# Mutating a nanobody against an actinomycete thioesterase

The target is a thioesterase from Actinomycetes: MHIRTVTPKPAARVHLIGFPGAGGSQTHFRRWDSALGPWIRLSVVDPWSLYFAAQAAEVDSLPDLASLLLPELAVSDSRFVLAGHSFGALLAYETARQLDEGRHGDRLAGLVAMAQRAPTTPAPERISHLGDDRLLRFLRDMGGTPEEVFAEPELLDLLLGRLRDEIRLSERYRDTRAEPLDRPLRVYFGDQDSGIAPIEARKWTKSVTGDHVLRTFPGGHFFPFDDFQVVSALLEDTLTKEPLHDIQN

The starting nanobody, numbered sequentially rather than by an antibody scheme: QVQLVETGGGLVQAGGSLRLSCAASGSIEDILEMGWFRQAPGKEREFVATIFLNLDITYYADSVKGRFTISRDNGKNMVYLQMHSLKPEDTAIYYCAADDDYFIFKAEDWLYWGQGTQVTVSS

In silico complex, binder last:
């Protein structure tokens, strides 16, 4: 199982799925759960389970990585909102595309892309082939990694191995599909995230042409998780709007 | 769902030893990390030790390094905390915790908790 439900919610009508960024953890998206009511179930993609499965299957592309998630989505009757942060935004996008291209596309209710370039643009820099010192600097600059990891070489080596693989898959990913995805889109970014420019946010609308919101929040690369501003905006803009659920029957 | 049950708490004199056990049951096949926390009266729950399952890597709070050892049974269903050279300041309720992620050090980030077992170290 690569998708982990935070709290069982038997009355949930919407399934929100968080996709962590490169080197990230489930704990960032889990923080959103206390801001969500009984109608919205939160699950998070387990980056370690996915990483180990990708290693065993010798995954060499972001589309192949996304394909590992499809079986879990195919057995669910839920309507999905996929929310990705950083690397997870590209993975969420590719997962959404594969879901839409299959017979379960009607379950995709929306896509939320946070702190990431549009899938049709190239990566701004390729670092996955560089030494551990460069990747360590990237990891420290992003934030969000517990200091205890940096103090223990075995923990750090484990995380850098996953980080390198995730960055490599991201760097090689550029969506070339001609047809846009026709679903609601939210593109969120931090006003102090130096790697993301507003022009990059607008490029997302070439790939996803549904109802869209482009919005800046205070903060850096981890702005979605410092407080509840982002999840509250998402509730207001997407998660409580019709027609996510048919209430007439 | 994962259920955790701690045993082995009790009263011990300073300098003594005690061994805590945590039995895990339920959907345990996906658990990646198990650990111990403690809470002294009037204080916040604090990290003690963790074991990264499948890797057998351990990590300890500075206050217990060299005195406590975390270990596990051959599976994911038993975790132990061997405590030596106990001090009065080790007096606390000790909690077992489990999670399906790695690198969990803050109490608020753990998914599954036991009910706790009291350890009292008399001077």
């Amino acid at each position: 199982m690569h998708i982990r439900t935070v709290t069982p919610k038997p009355a949930a009508r919407v399934h929100l799925i968080g996709f962590p960024g490169a080197g990230g953890s489930q704990t960032h998206f889990r923080r959103w759960d206390s801001a969500l009511g009984p109608w919205i179930r939160l699950s998070v993609v387990d980056p370690w389970s996915l990483y180990f499965a990708a290693q065993a299957a010798e995954v060499d592309s972001l589309p192949d990585l996304a394909s590992l998630l499809l079986p879990e989505l195919a057995v669910s009757d839920s309507r999905f909102v996929l929310a990705g942060h950083s690397f997870g935004a590209l993975l969420a996008y590719e997962t959404a595309r594969q879901l839409d291209e299959g017979r379960h596309g009607d379950r995709l209710a929306g896509l939320v892309a946070m702190a990431q370039r549009a899938p049709t643009t190239p990566a701004p820099e390729r670092i996955s082939h560089l030494g551990d010192d460069r990747l360590l600097r990237f990891l420290r600059d992003m934030g969000g990694t517990p200091e205890e990891v940096f103090a223990e070489p075995e923990l750090l080596d484990l995380l850098l191995g996953r980080l390198r693989d995730e960055i490599r898959l991201s760097e090689r990913y550029r969506d070339t599909r001609a047809e846009p995805l026709d679903r609601p889109l939210r593109v969120y970014f931090g006003d102090q995230d130096s790697g993301i420019a507003p022009i990059e946010a607008r490029k997302w609308t070439k790939s996803v042409t549904g109802d869209h919101v482009l919005r800046t929040f205070p903060g850096g690369h981890f702005f979605p998780f410092d407080d509840f501003q982002v999840v509250s905006a998402l509730l207001e803009d997407t998660l409580t709007k019709e027609p996510l659920h048919d209430i007439q029957n | 769902q994962v259920q955790l049950v701690e045993t082995g708490g009790g009263l011990v004199q300073a300098g003594g030893s005690l061994r805590l056990s945590c039995a895990a049951s339920g959907s345990i096949e996906d658990i990646l990390e198990m650990g111990w926390f403690r809470q002294a009266p009037g204080k916040e729950r604090e990290f003690v030790a963790t074991i990264f399952l499948n890797l057998d890597i351990t990590y300890y709070a500075d206050s217990v390094k060299g005195r406590f050892t975390i270990s596990r049974d051959n599976g994911k269903n038993m975790v132990y905390l061997q405590m030596h050279s106990l001090k009065p300041e080790d007096t606390a309720i000790y909690y077992c915790a489990a999670d399906d992620d790695y690198f969990i050090f803050k109490a608020e980030d753990w998914l599954y908790w036991g009910q706790g077992t009291q350890v009292t170290v008399s001077s």

All structures and binding effects here come from computed models of the complex, not from measurements.

## L32I, L55V and Y102R

In the starting design, our first reference, binder Y102 rests against target W48, F52 and L158, while L32 and L55 only graze target W48 and L158, respectively. Following L32I, L55V and Y102R, the nanobody is predicted to bind more weakly, so the reference stays.

I32 still grazes W48, V55 makes no consistent contact, and R102 loses target F52. Putting a charge into a hydrophobic patch is a plausible cause, although this variant cannot separate the mutations.

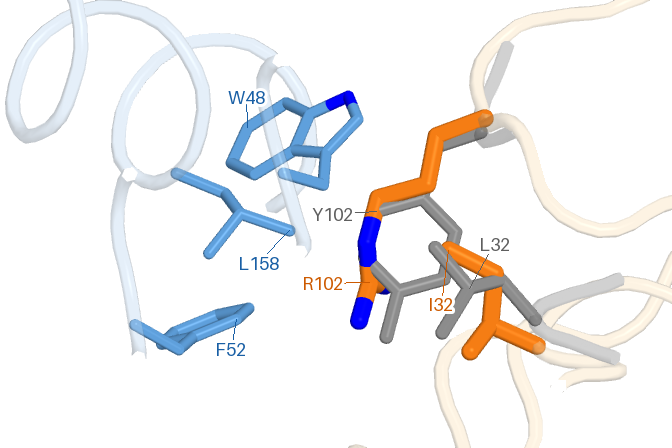
Y102R and L32I near target W48, F52 and L158, with old side chains in gray, new ones in orange and target residues in blue. Each close-up shows one of several predicted models, with close polar atoms joined by dashes; the text counts only contacts that most of the models share.

## F103V

Binder F103, in CDR3, sits among target W48, V149, L155, L158 and L159. When it comes to F103V, predicted binding gets far worse, and the mutation is dropped.

The variant cannot be placed reliably on the target. Valine is hydrophobic too, but probably too short to fill the space the ring occupies.

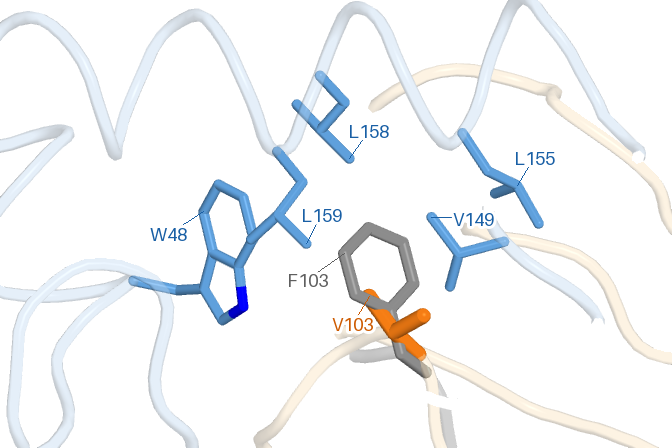
F103V beside target W48, V149, L155, L158 and L159.

## D30I and D100E

Binder D30, in CDR1, forms a salt bridge with target R4. D100, in CDR3, touches that same arginine, hydrogen-bonds to target Q26 and pairs with target R30. Together, D30I and D100E are favorable for predicted binding, and this variant becomes the reference.

I30 stays against R4, while E100 takes over the R4 salt bridge, gives up R30 and keeps a backbone hydrogen bond to Q26. The longer acid may reach R4 more comfortably, but either mutation could be responsible for the gain.

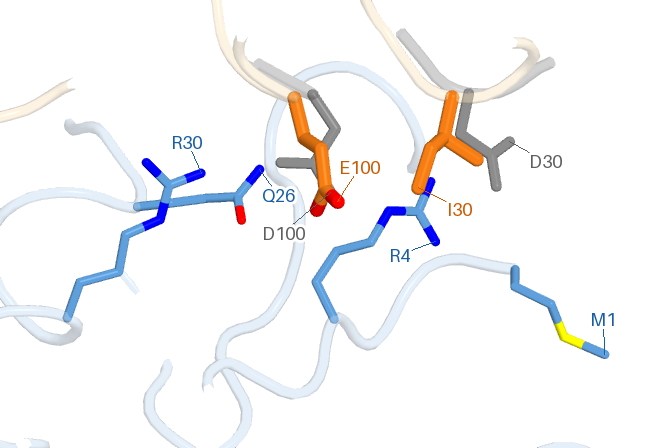
D100E and D30I with target M1, R4, Q26 and R30.

## N54G

Binder N54 lies in CDR2 and has no consistent contact with the target. Given N54G, the nanobody is expected to bind better, so the mutation is carried forward.

G54 makes no lasting contact either, so contacts do not explain the result. Glycine allows backbone angles that other residues resist, which might help the loop settle.

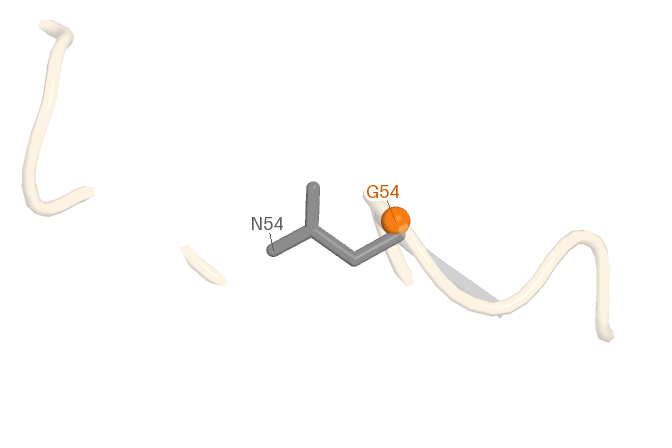
N54G, with no target residue close enough to draw.

## F52S

The binder's own F52, in CDR2, leans on target L155. As far as predicted binding goes, F52S is strongly detrimental, and phenylalanine stays.

S52 no longer holds on to the target, and binder L32 also loses its contact with target W48. A small polar side chain likely leaves a gap beside L155 and may give the neighboring loops less support.

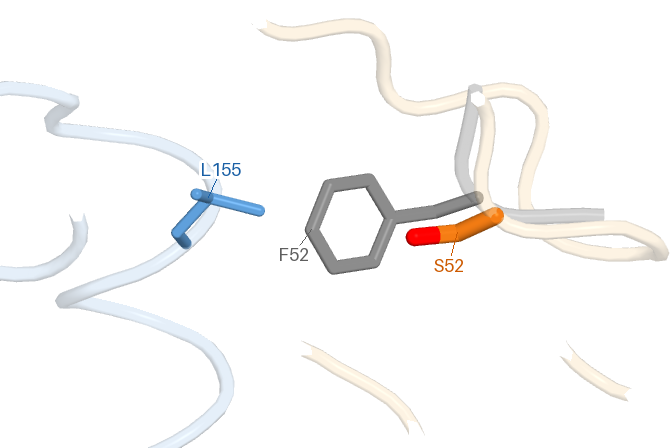
Binder mutation F52S next to target L155.

## L55V

In the current reference, CDR2 residue L55 touches target L158. Following L55V, now made alone, the nanobody binds more strongly in the model, and this becomes the reference.

V55 touches the same leucine, so the gain may reflect the fit of a compact, less flexible side chain. L55V was also in the unfavorable first variant, on a different background, which is a good reason not to dismiss every member of a losing combination.

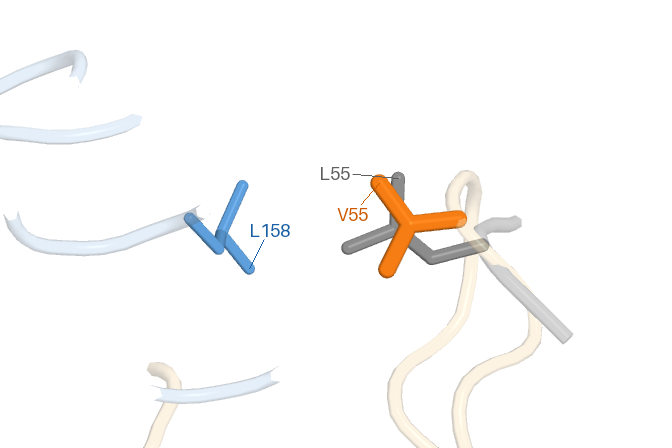
L55V next to target L158.

## Y59M, Y102F and F105I

Binder Y59 lies along target E148, E152 and L155, binder Y102 meets target W48, F52 and L158, and binder F105 covers target P146 and E148. With Y59M, Y102F and F105I together, computed binding gets much worse, and none is kept.

No dependable binding pose emerges. Removing two aromatic rings and the Y102 hydroxyl may cost too much surface fit at once, but the blame cannot be assigned to one mutation.

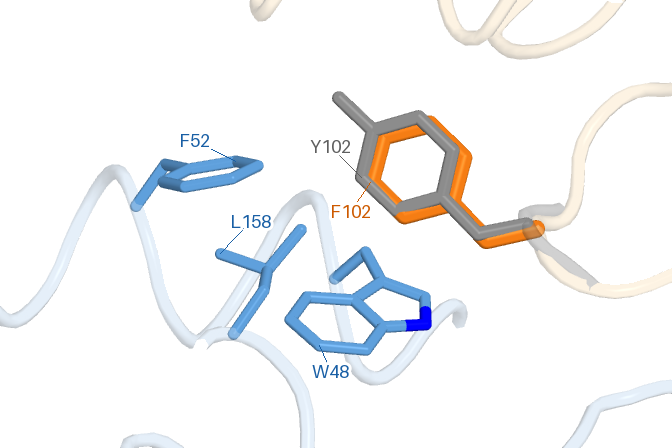
Y102F with target W48, F52 and L158.

## I57V

Binder I57, in CDR2, sits against E154 and L155 on a target helix. I57V is predicted to be unfavorable for binding, so the reference is unchanged.

V57 reaches the same residues. Being one carbon smaller, it presumably covers them less snugly.

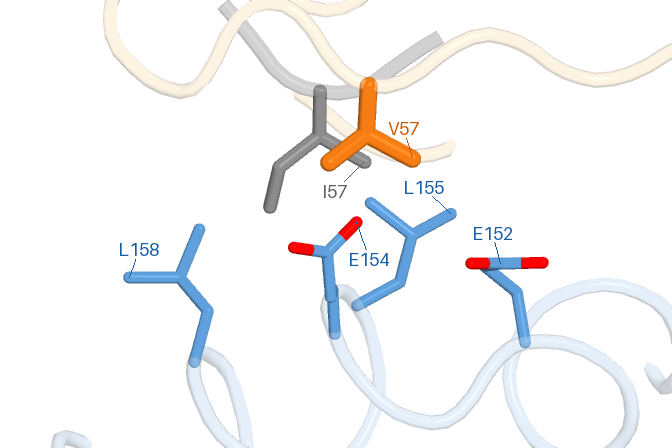
I57V with target E152, E154, L155 and L158.

## F52L and F103Y

Binder F52 touches target L155, part of the hydrophobic patch that also holds binder F103. Given F52L and F103Y, the nanobody is expected to bind about the same, and the pair is not adopted.

L52 keeps the L155 contact. Y103 loses target L158 but retains the rest of the patch and hydrogen-bonds to the backbone of L155 and L159. Meanwhile, binder I57 picks up L158, and binder F105 picks up target V149 and L155. Both sites seem to accept another bulky residue, although a gain at one could be hiding a loss at the other.

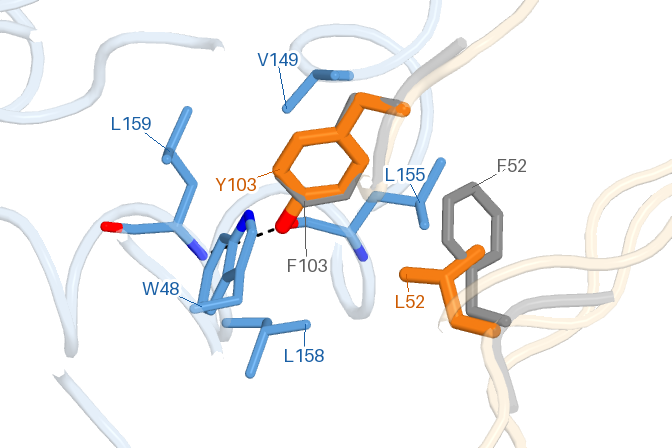
F103Y and F52L with target W48, V149, L155, L158 and L159.

## L53I, I57L and W110F

Of these binder residues, only I57 consistently meets the target, at E154 and L155; L53 in CDR2 and W110 in CDR3 do not. For predicted binding, the combination of L53I, I57L and W110F is beneficial, and all three enter the reference.

L57 adds target L158 to its contacts, and binder F105 gains target V149, while I53 and F110 remain disengaged. Better coverage of the helix by leucine would fit the loss seen with the shorter valine, but indirect help from the other mutations cannot be excluded.

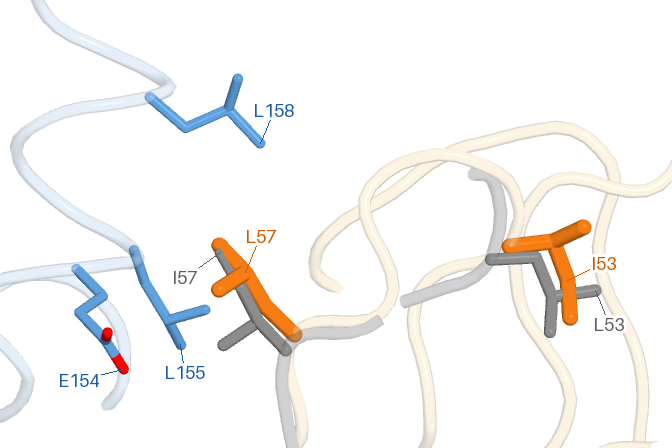
I57L and L53I with target E154, L155 and L158.

## D99L

Binder D99, in CDR3, forms a salt bridge with target R30. Following D99L, modelled binding is far weaker, and aspartate stays.

L99 finds no stable partner, and a new contact between binder I104 and target T27 does not make up for it. The likely cost is the lost charge pair, which leucine cannot replace.

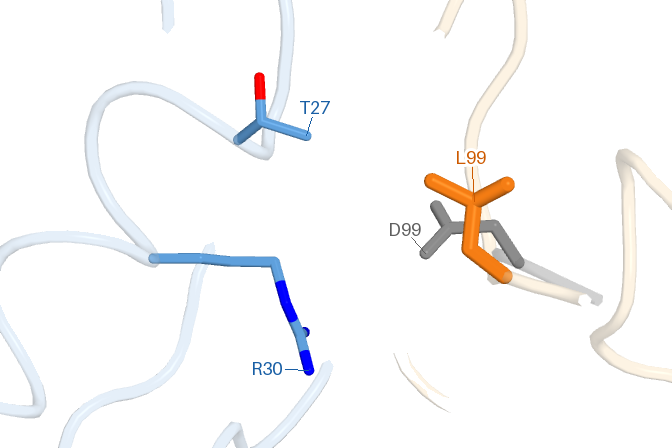
D99L near target T27 and R30.

## I30S

Binder I30, introduced earlier in CDR1, lies against target R4. With I30S, predicted binding stays about where it was, and the reference keeps isoleucine.

S30 still touches R4, so hydrophobic bulk seems unnecessary here. This suggests that the earlier gain came from D100E or from removing D30, more than from isoleucine itself.

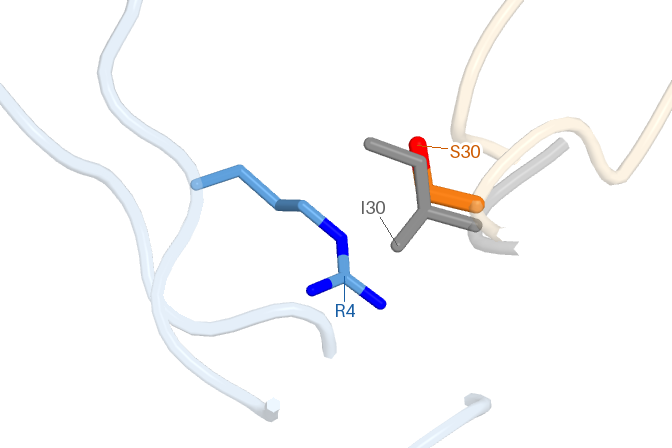
I30S next to target R4.

## F103E

Binder F103 is still surrounded by target W48, V149, L155, L158 and L159. F103E is highly unfavorable for computed binding and is discarded.

E103 keeps only V149. Binder F105 gains L155, but binder L32 loses W48. Burying a carboxylate among nonpolar side chains is costly, and together with F103V this suggests the site needs both size and a largely nonpolar surface.

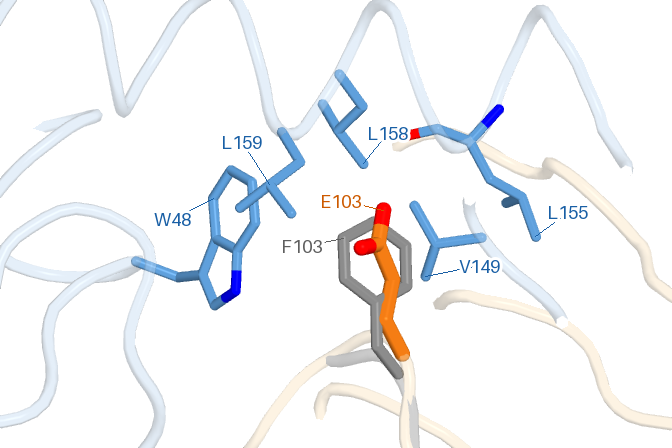
F103E with target W48, V149, L155, L158 and L159.

## L32P

Binder L32, in CDR1, contacts target W48 in the reference. If the nanobody is given L32P, it is predicted to bind much as before, and leucine is retained.

P32 has no lasting target contact. Binder I30 also lets go of target R4, and binder D101 loses a hydrogen bond to W48. These interactions appear to contribute little, so not every contact in a model is essential.

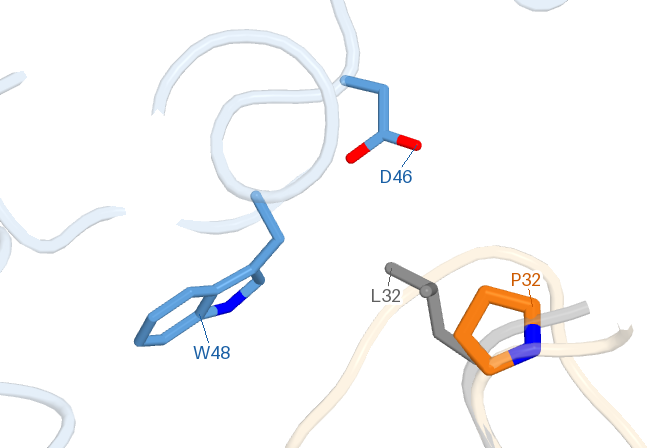
L32P near target D46 and W48.

## F52L, Y59E and D101R

Binder F52 touches target L155, and binder Y59 spans target E148, E152 and L155. Binder D101 hydrogen-bonds to target W48 and the Q26 backbone, though it sits near the like-charged target D46. As far as modelled binding goes, F52L, Y59E and D101R together are severely detrimental, and the reference stands.

The predicted placement is too uncertain to read contacts from. E59 may be repelled by the target's glutamates, and R101 may not fit where aspartate did, despite complementing the charge of D46. F52L was tolerated alongside F103Y, making it a less likely culprit.

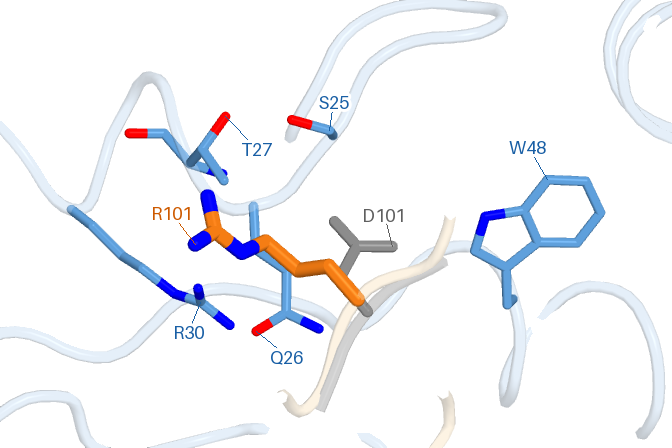
D101R, with the variant laid onto the earlier design's pose, near target S25, Q26, T27, R30 and W48.

## D99H

Binder D99 supplies the reference's salt bridge to target R30. Following D99H, the nanobody is predicted to bind more weakly, so the mutation is not kept.

H99 only brushes R30. Binder E100 now pairs with that arginine, but binder L111 loses contact with it, and binder L32 loses target W48. The substitute salt bridge may explain why histidine costs less than leucine did, yet both results point to a preference for an acid at this position.

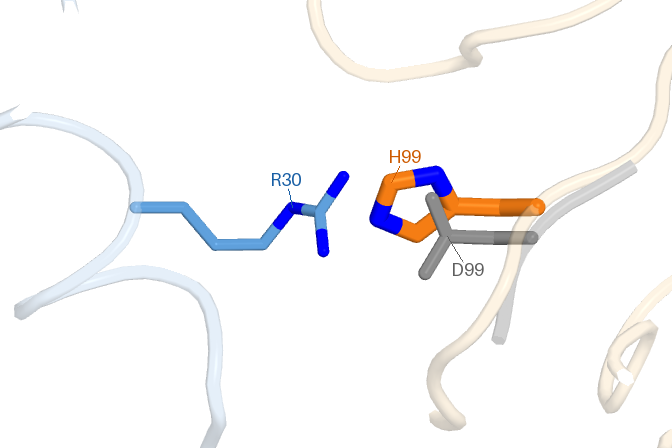
D99H next to target R30.

## The resulting design and what the target favors

The best design carries D30I, L53I, N54G, L55V, I57L, D100E and W110F. It is predicted to bind far better than the starting nanobody, with a confidently modelled interface.

Its sequence is: QVQLVETGGGLVQAGGSLRLSCAASGSIEIILEMGWFRQAPGKEREFVATIFIGVDLTYYADSVKGRFTISRDNGKNMVYLQMHSLKPEDTAIYYCAADEDYFIFKAEDFLYWGQGTQVTVSS

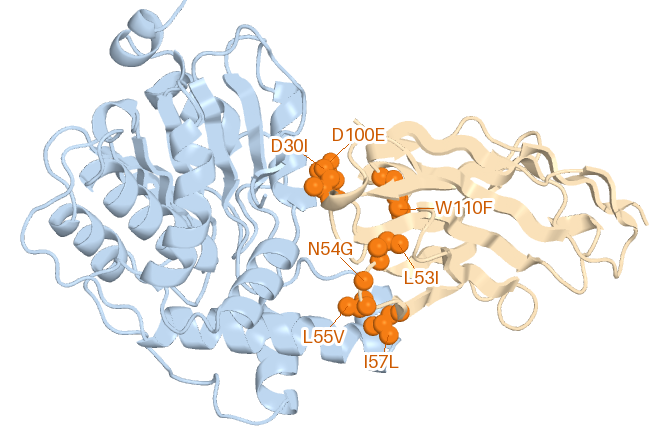
The final complex, with the target in pale blue, the binder in pale orange and side chains that differ from the start as orange spheres.

The predictions favor a binder that covers the target's hydrophobic surface at W48, V149, L155, L158 and L159. Binder position 103 is central and wants a large aromatic residue: phenylalanine, or possibly tyrosine. The surrounding binder aromatics Y59, Y102 and F105 are worth keeping, although they were only changed in combinations. In CDR2, the models prefer a bulky hydrophobic residue at 52, glycine at 54, valine at 55 and probably leucine at 57.

On the polar side, the predictions favor aspartate at binder position 99, facing target R30, with binder E100 and D101 hydrogen-bonding to target Q26. Binder positions 30 and 32 are more forgiving. Avoid small side chains at 52 or 103, shortening 57, a charge at 103 and removing the acid at 99, and be wary of new or reversed charges at 59, 101 and 102.